The target was an NlpC/P60 domain-containing protein from Hyphomicrobiales.

Target sequence: MRPTPFITYSMIRGFHDNTVSMEAGVRDLSRSPIEIPPQFWGVRYKGEHLPGARGVRGVEGGANCQQYAYSILRHFGFEVPDFRSSNLWDETAHTAVSKDMKPLDLVLLNGEPRSFGAHVGLSLGQRLVLHLSRRIGFPTIETLEQMQSRDEYRFLIGFKTVLVRREQR

Starting minibinder: QKKNPLEHIQPVIEYLRKEGVEELIPLGHMVAQKFGGYSLKAFRKAIKFVRKELAKEGEDKKYEKVFKKVDKILKKQEKELKKQ

Folding the sequences together gives this model.
């Protein structure tokens, strides 16, 4: 049962804009080195909004797990083709397997020890994964350990670093 | 080892999940990521902002008990942090 949303993207954006304009005083050096822009916090899960889906732009109107992660990477200037979970792991022209779960690496998890059908999240470093799932329905940050405690994510397939940046205009 | 930037807000996130007010979780995660050690104070400000926006539409009373409990938990967590 999914609660009716009462927090809108407009509210999230409004708060963000207010804190930017009112921020003063000492900066906290313990905060994350990667700041995810406000437009990526009000997204709702929508399974048909997958990579390459017709008429889908970024995360407008919702996204699945892959479209969400890829849209964030594209925001940061990476070139990420519309890979599906069936071929992301084996692709090597744009991505490389990573051992270290670096910030902005893709994180692949599955209920089976295989890459086909894997759930895709985005590493924020420090073993934190930002992801958008059908079960939760909105963006959340979980530790890798928290995710793997659920049967659907029991198997860590691995991490992939996106190597290619888009050429500047 | 550097502390998890979510550490201070985690009890509030778990309360939100337990009470089915999961829409506030992305807001909590956004402020935790942005403000680090000030995330509890920032989240209290975010909740206050959301309450004001809901009040403009006459919806704030609907969630008053949840907001009051979230604020109480935030204050408790801030007090615990200061003891460390």
């Amino acid at each position: 049962m999914r609660p009716t949303p009462f927090i809108t993207y407009s509210m999230i954006r409004g708060f963000h804009d207010n804190t930017v304009s009112m921020e003063a005083g000492v900066r906290d050096l313990s905060r994350s080195p990667i700041e995810i822009p406000p437009q990526f916090w009000g997204v709702r899960y929508k399974g048909e909004h997958l990579p390459g889906a017709r008429g889908v732009r970024g995360v407008e109107g919702g996204a699945n797990c892959q479209q969400y992660a890829y849209s964030i990477l594209r925001h940061f200037g990476f070139e990420v083709p519309d890979f599906r979970s069936s071929n992301l792991w084996d692709e090597t022209a744009h991505t490389a397997v990573s051992k270290d779960m670096k910030p902005l690496d893709l994180v692949l998890l599955n209920g089976e020890p295989r890459s086909f059908g894997a759930h895709v999240g985005l590493s924020l470093g420090q073993r934190l994964v930002l992801h958008l799932s059908r079960r939760i329905g909105f963006p959340t940050i979980e530790t890798l350990e928290q995710m793997q405690s659920r049967d659907e994510y029991r198997f860590l397939i691995g991490f992939k670093t996106v190597l290619v940046r888009r050429e500047q205009r | 080892q550097k502390k998890n930037p979510l550490e201070h807000i985690q009890p509030v996130i778990e309360y939100l999940r337990k009470e089915g007010v999961e829409e506030l979780i992305p807001l909590g995660h956004m402020v935790a990521q942005k403000f680090g050690g000030y995330s509890l104070k920032a989240f209290r400000k975010a909740i206050k902002f959301v309450r004001k926006e809901l009040a403009k539409e006459g919806e704030d009373k609907k969630y008053e008990k949840v907001f009051k409990k979230v604020d109480k938990i935030l204050k408790k967590q801030e007090k615990e942090l200061k003891k460390q």

The structures and binding changes described here all came from computer prediction, not from experiments.

We began with K34D and G36Y, which the calculation strongly disfavored. The binder's Lys34, in helix 2, had formed a salt bridge with the target's Glu35, while Gly36, in the following loop, only grazed the target. The variant could not be placed reliably, but aspartate would plausibly repel Glu35, and tyrosine may have crowded the loop. The starting design remained the reference, meaning the best design so far.

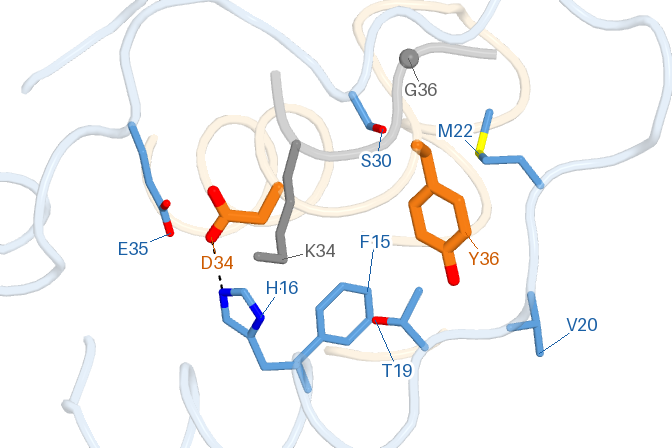
K34D and G36Y, with old side chains in gray, new ones in orange, and target residues including Ser30 and Glu35 in blue. The close-ups each come from a single predicted structure, whose polar contacts are dashed; the text goes by what most predictions agree on, which may be fewer bonds.

The second step, P26Y with K45F, was inferior by the score. The binder's Pro26, in helix 2, had rested against the target's Phe138, and its Lys45, in helix 3, had brushed the target's Phe15. No dependable pose emerged, so poor accommodation of the new rings was only a guess.

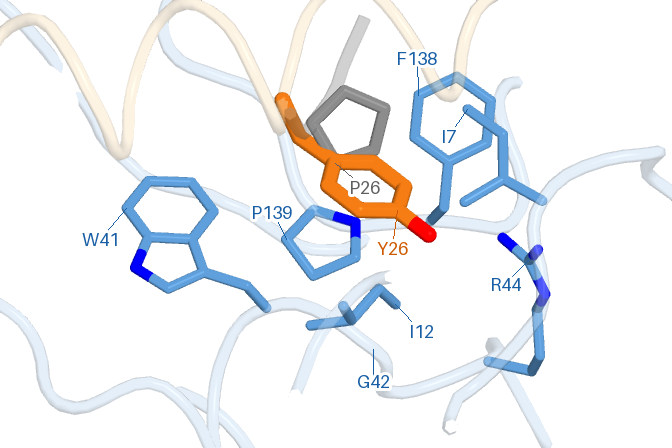
P26Y beside the target's Trp41, Phe138 and Pro139.

Next came Y15S and H29F, a pair the calculation strongly favored. Binder position 15, in helix 1, made no lasting contact before or after. In helix 2, His29 had lain against the target's Trp41, Thr140 and Ile141, hydrogen bonding to the Ile141 backbone. Phe29 gave up that bond but kept the same neighbors, suggesting that a nonpolar ring suited this largely hydrophobic patch, although neither substitution was tested alone.

The binder also shifted. Its Leu6 reached the target's Glu142, its Gln10 hydrogen bonded to Gln146, and its Tyr38 moved from Asp28 to Leu128, while its Phe35 and Ala46 lost contacts. This design became the reference.

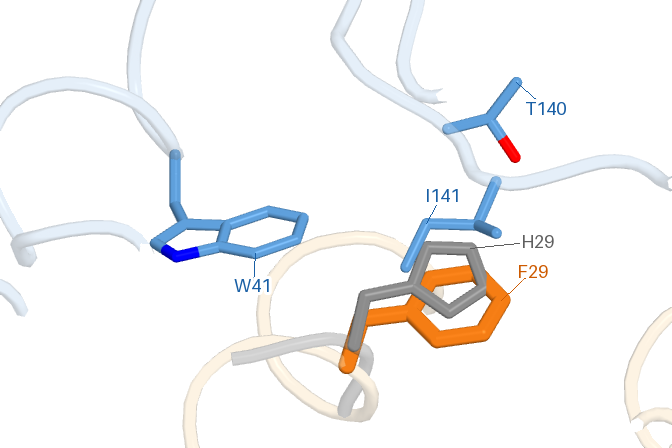
H29F with the target's Trp41, Thr140 and Ile141.

On that background, P26N with Y38V was expected to hurt badly. The binder's Pro26 had touched the target's Trp41 and Phe138, and its loop residue Tyr38 had covered Leu128 and Ile141. The prediction settled on no clear arrangement. Valine may have been too short to replace the ring, or asparagine may have fitted poorly among aromatic neighbors.

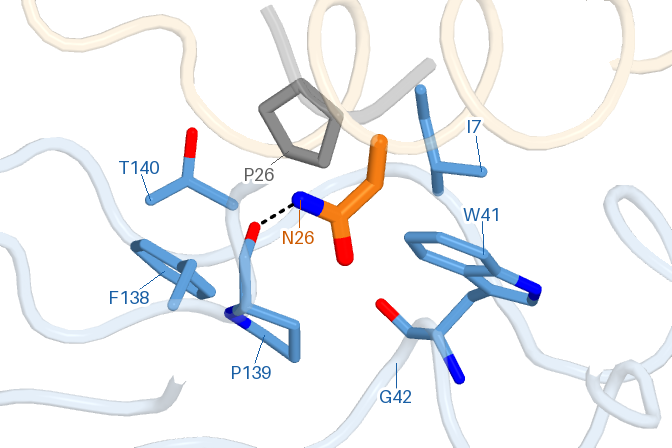
P26N near the target's Trp41, Gly42 and Phe138.

The fifth step combined F29M and Q33F and was far inferior by the score. In helix 2, the binder's Gln33 had lain along the target's Glu35 and Ile36, hydrogen bonding to the Ile36 backbone. A phenylalanine side chain cannot make such a bond, and methionine removed the binder's ring at 29. Either loss could have mattered, but there was no trustworthy pose to inspect.

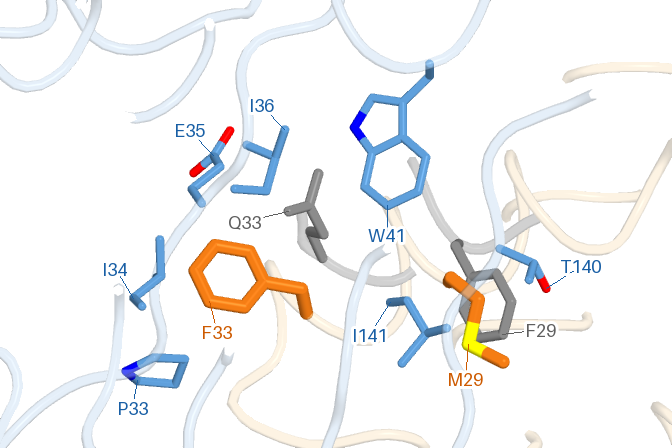
Q33F and F29M laid onto the earlier design's pose, with the target's Glu35, Ile36, Trp41 and Ile141.

Then came E23M and Q33E, both in helix 2, and the calculation heavily disfavored them. Binder residue 23 traded the target's Ile7 for Phe6. The new Glu33 kept the bond to the target's Ile36, touched Trp41, and bonded through its backbone to Arg31. These contacts did not explain so large a drop. Possible costs were a negative charge near the target's Glu35 and the contacts lost by the binder's Leu27 and Glu53.

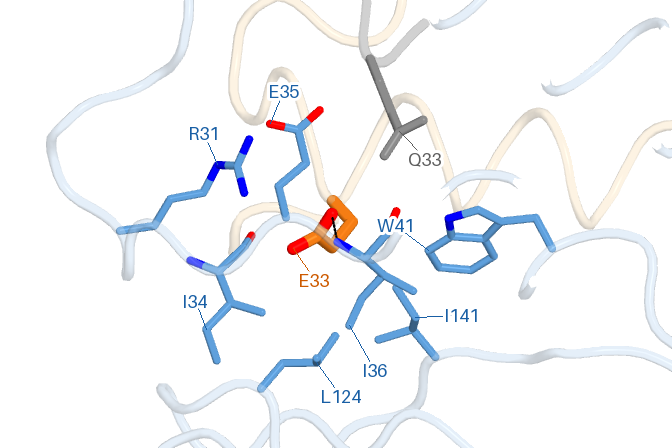
Q33E, with the old binder laid onto the new pose, among the target's Arg31, Glu35, Ile36 and Trp41.

Step seven, L27T with K34L, was expected to hurt. In helix 2, the binder's Leu27 had leaned on the target's Ile7, which the smaller threonine scarcely reached. Leu34 found the target's Ile12, Arg13 and His16 but could not keep the salt bridge to Glu35. The new contacts apparently did not repay those losses.

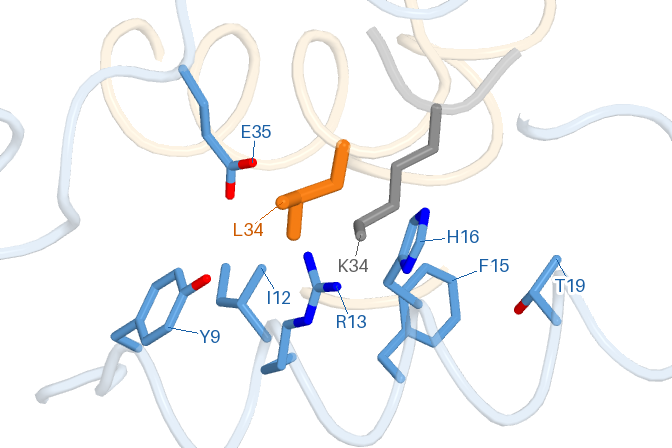
K34L with the target's Ile12, Arg13, His16 and Glu35.

P5L and M30R followed, and proved far inferior by the score. Pro5, in the binder's opening loop, had sat against the target's Gln126 and Leu128, whereas leucine found no steady partner. In helix 2, Met30 had nestled among the target's Phe15, Pro38 and Trp41. In a shifted pose, arginine kept Trp41 and hydrogen bonded to the backbones of Ile12 and Phe15. Bringing a charge into that nonpolar site probably cost more than the bonds returned.

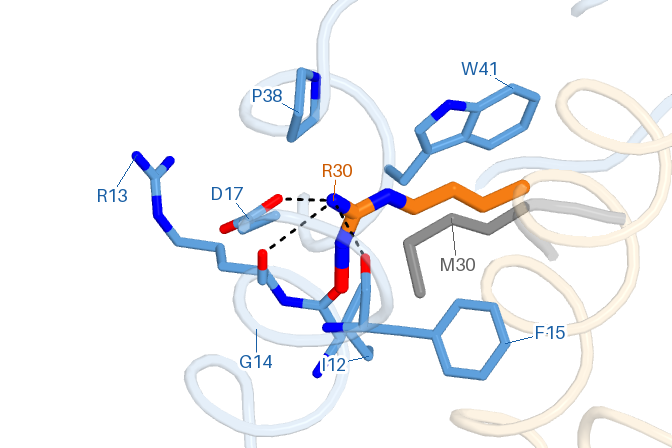
M30R amid the target's Ile12, Phe15, Pro38 and Trp41.

The ninth step paired Y38M with L54V, which the calculation disfavored. The binder moved, and its residue 38 left the target's Leu128 and Ile141 for Val26. In helix 3, Val54 only skimmed the target's Phe6 and Met11, which leucine had pressed against. Both substitutions seemed to loosen existing hydrophobic packing.

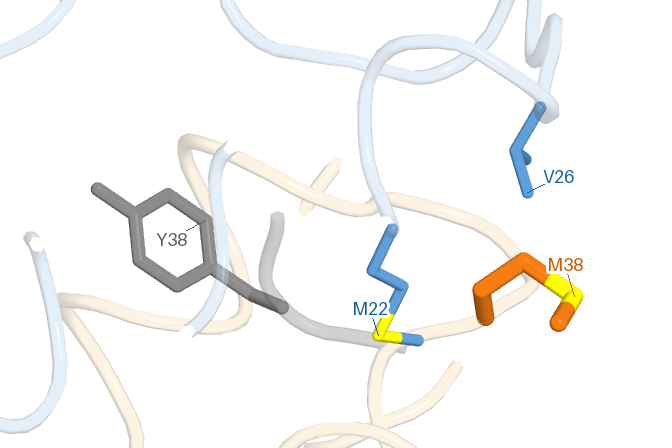
Y38M, with the old binder laid onto the new pose, beside the target's Met22 and Val26.

Two tryptophans, Q33W and K34W, were expected to hurt a great deal. Both found partners: Trp33 met target residues including Trp41, Leu124 and Leu128, and Trp34 met His16, Val20, Arg27 and Glu35. But the pose changed, and the bond to the target's Ile36 and the salt bridge to Glu35 disappeared. Added bulk appeared to be a poor exchange for those specific polar interactions.

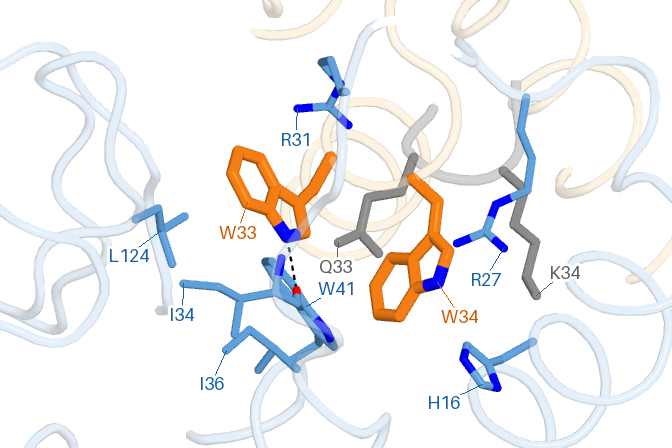
Q33W and K34W with target residues including His16, Arg27, Trp41 and Leu124.

With F29L and Q33L, the design was much inferior by the score. It had no reliable placement, leaving only chemical reasoning. Leucine kept binder position 29 nonpolar but offered no flat ring to the target's Trp41, and at binder position 33 it removed a hydrogen-bonding amide.

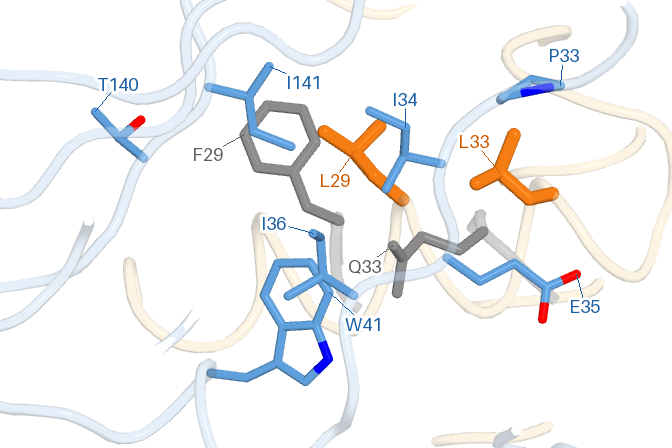
Q33L and F29L near the target's Ile36, Trp41 and Ile141.

Step twelve introduced L24Q and L27D and was sharply disfavored by the calculation. These two leucines of binder helix 2 had contacted the target's Phe6 and Ile7, respectively. No convincing complex was predicted, plausibly because polar and charged groups are costly to bury against such oily side chains.

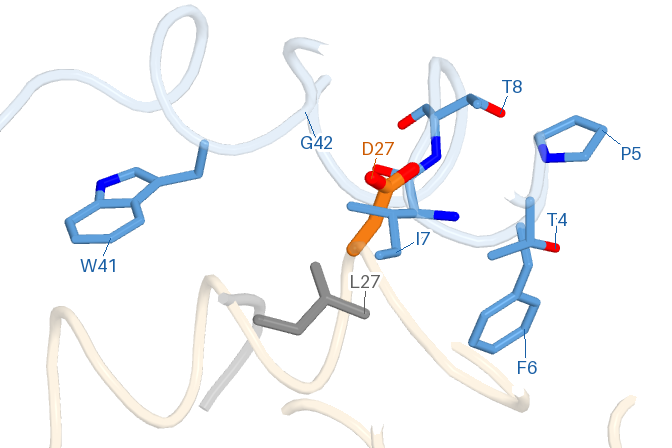
L27D laid onto the earlier design's pose, with the target's Phe6, Ile7 and Trp41.

E23L together with F29V was expected to hurt severely. The binder's Glu23 had touched the target's Ile7, which might seem a reasonable neighbor for leucine. Valine, however, would fill much less of the space that the binder's Phe29 had occupied. The pose was uncertain, and the two effects could not be separated.

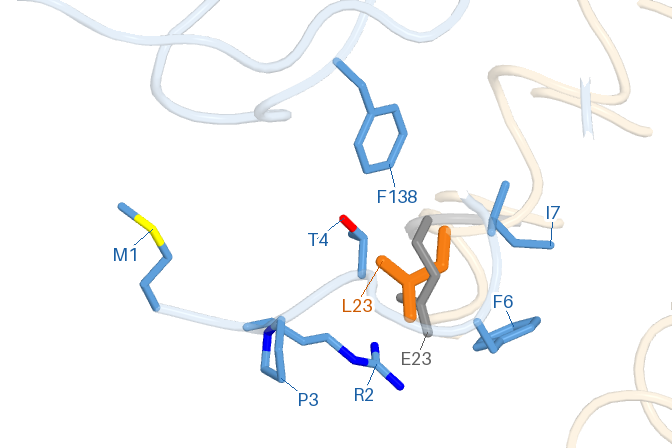
E23L beside the target's Phe6, Ile7 and Phe138.

The next step, P26Y with F29W, came out far inferior by the score. The binder's Pro26 and Phe29 sat about a helical turn apart, both against the target's Trp41. Enlarging both may have overfilled that site, though no credible pose was available to confirm it.

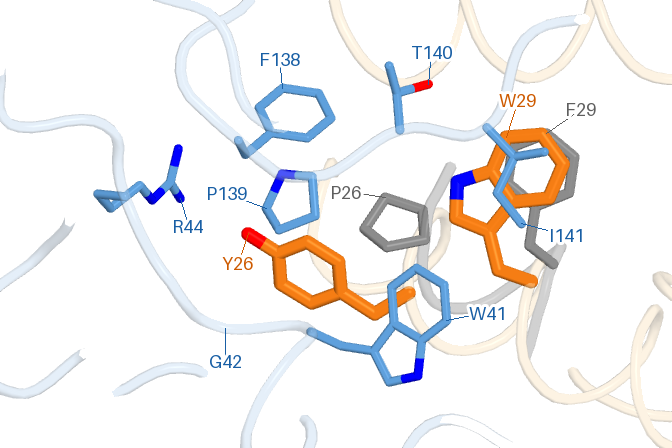
F29W and P26Y with the target's Trp41, Phe138 and Ile141.

Step fifteen brought P26S and V50I, which the calculation favored. Where the binder's Pro26 had rested on the target's Trp41 and Phe138, serine hydrogen bonded to the backbones of Gly42 and Pro139. Binder residue 50, in helix 3, stayed at the fringe, brushing the target's Met11 and now Ile7. Elsewhere, the binder's Arg17 bonded to the target's Thr140, and its Glu22 and Glu23 reached Ile136 and Phe138, respectively. A small hydrogen bond donor plausibly suited this stretch of target backbone, although the gain belonged to the pair. Both substitutions were carried into the new reference.

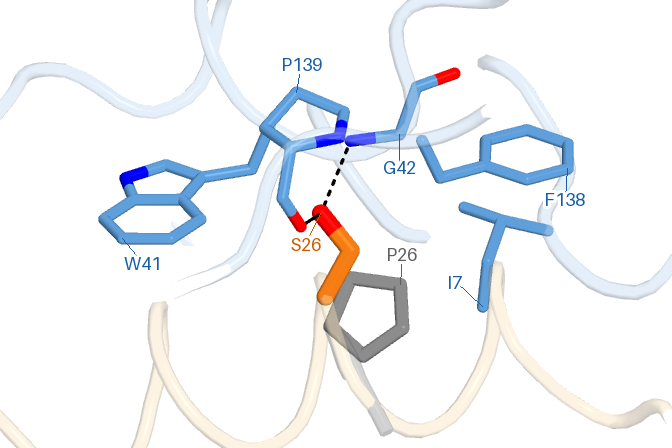
P26S with the target's Trp41, Gly42, Phe138 and Pro139.

From there, G20Y with F29V was strongly disfavored by the calculation. The binder's Gly20, in a loop, had hardly reached the target, while tyrosine lay along its Thr4, Pro5 and Phe6 and bonded to the Thr4 backbone. Val29, however, kept only the target's Ile141, losing Trp41 and Thr140. The binder shifted, its Arg17 losing the bond to Thr140 and its Ser26 the bond to Gly42. Gains at the edge seemingly could not offset losses at the center.

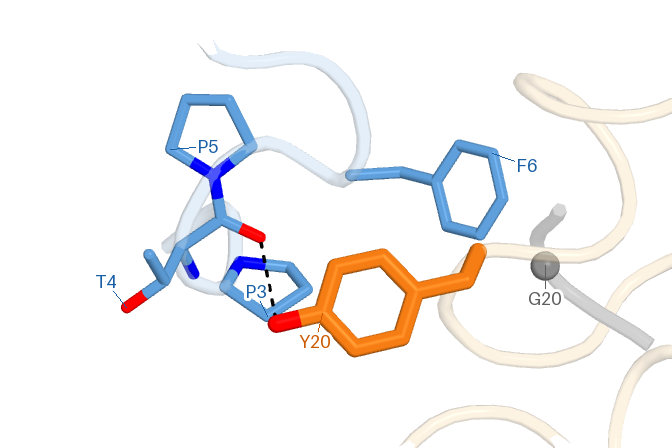
G20Y, with the old binder laid onto the new pose, alongside the target's Pro3, Thr4, Pro5 and Phe6.

The best design overall therefore carried Y15S, P26S, H29F and V50I. It was far superior to the start by the score, and its interface was predicted with confidence.

Final sequence: QKKNPLEHIQPVIESLRKEGVEELISLGFMVAQKFGGYSLKAFRKAIKFIRKELAKEGEDKKYEKVFKKVDKILKKQEKELKKQ

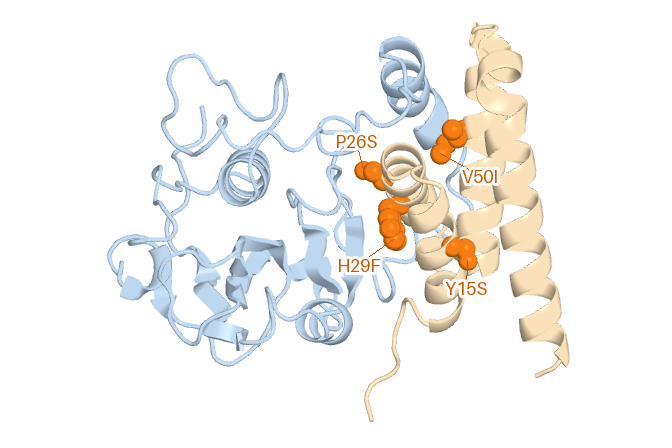
The whole final complex, with the target in pale blue, the binder in pale orange, and the side chains changed from the start as orange spheres.

So what did this target want? The predictions favored an interface carried by binder helix 2, with phenylalanine at 29 against the target's Trp41, Thr140 and Ile141, and methionine at 30 among Phe15, Pro38 and Trp41. Around these, they favored well-placed polar groups: serine at 26 for the target's Gly42 and Pro139 backbone, glutamine at 33 for the Ile36 backbone, and lysine at 34 for Glu35. Binder leucines at 24, 27 and 54 covered the target's Phe6, Ile7 and Met11, while the binder's Pro5 and Tyr38 met Leu128.

The predictions disfavored designs that replaced Phe29 with aliphatic residues or tryptophan, put tyrosine or asparagine at 26, brought charge to 27 or 30, made 33 or 34 acidic or hydrophobic, or removed the ring at 38. Since every substitution came with a partner, each of these preferences remained an inference.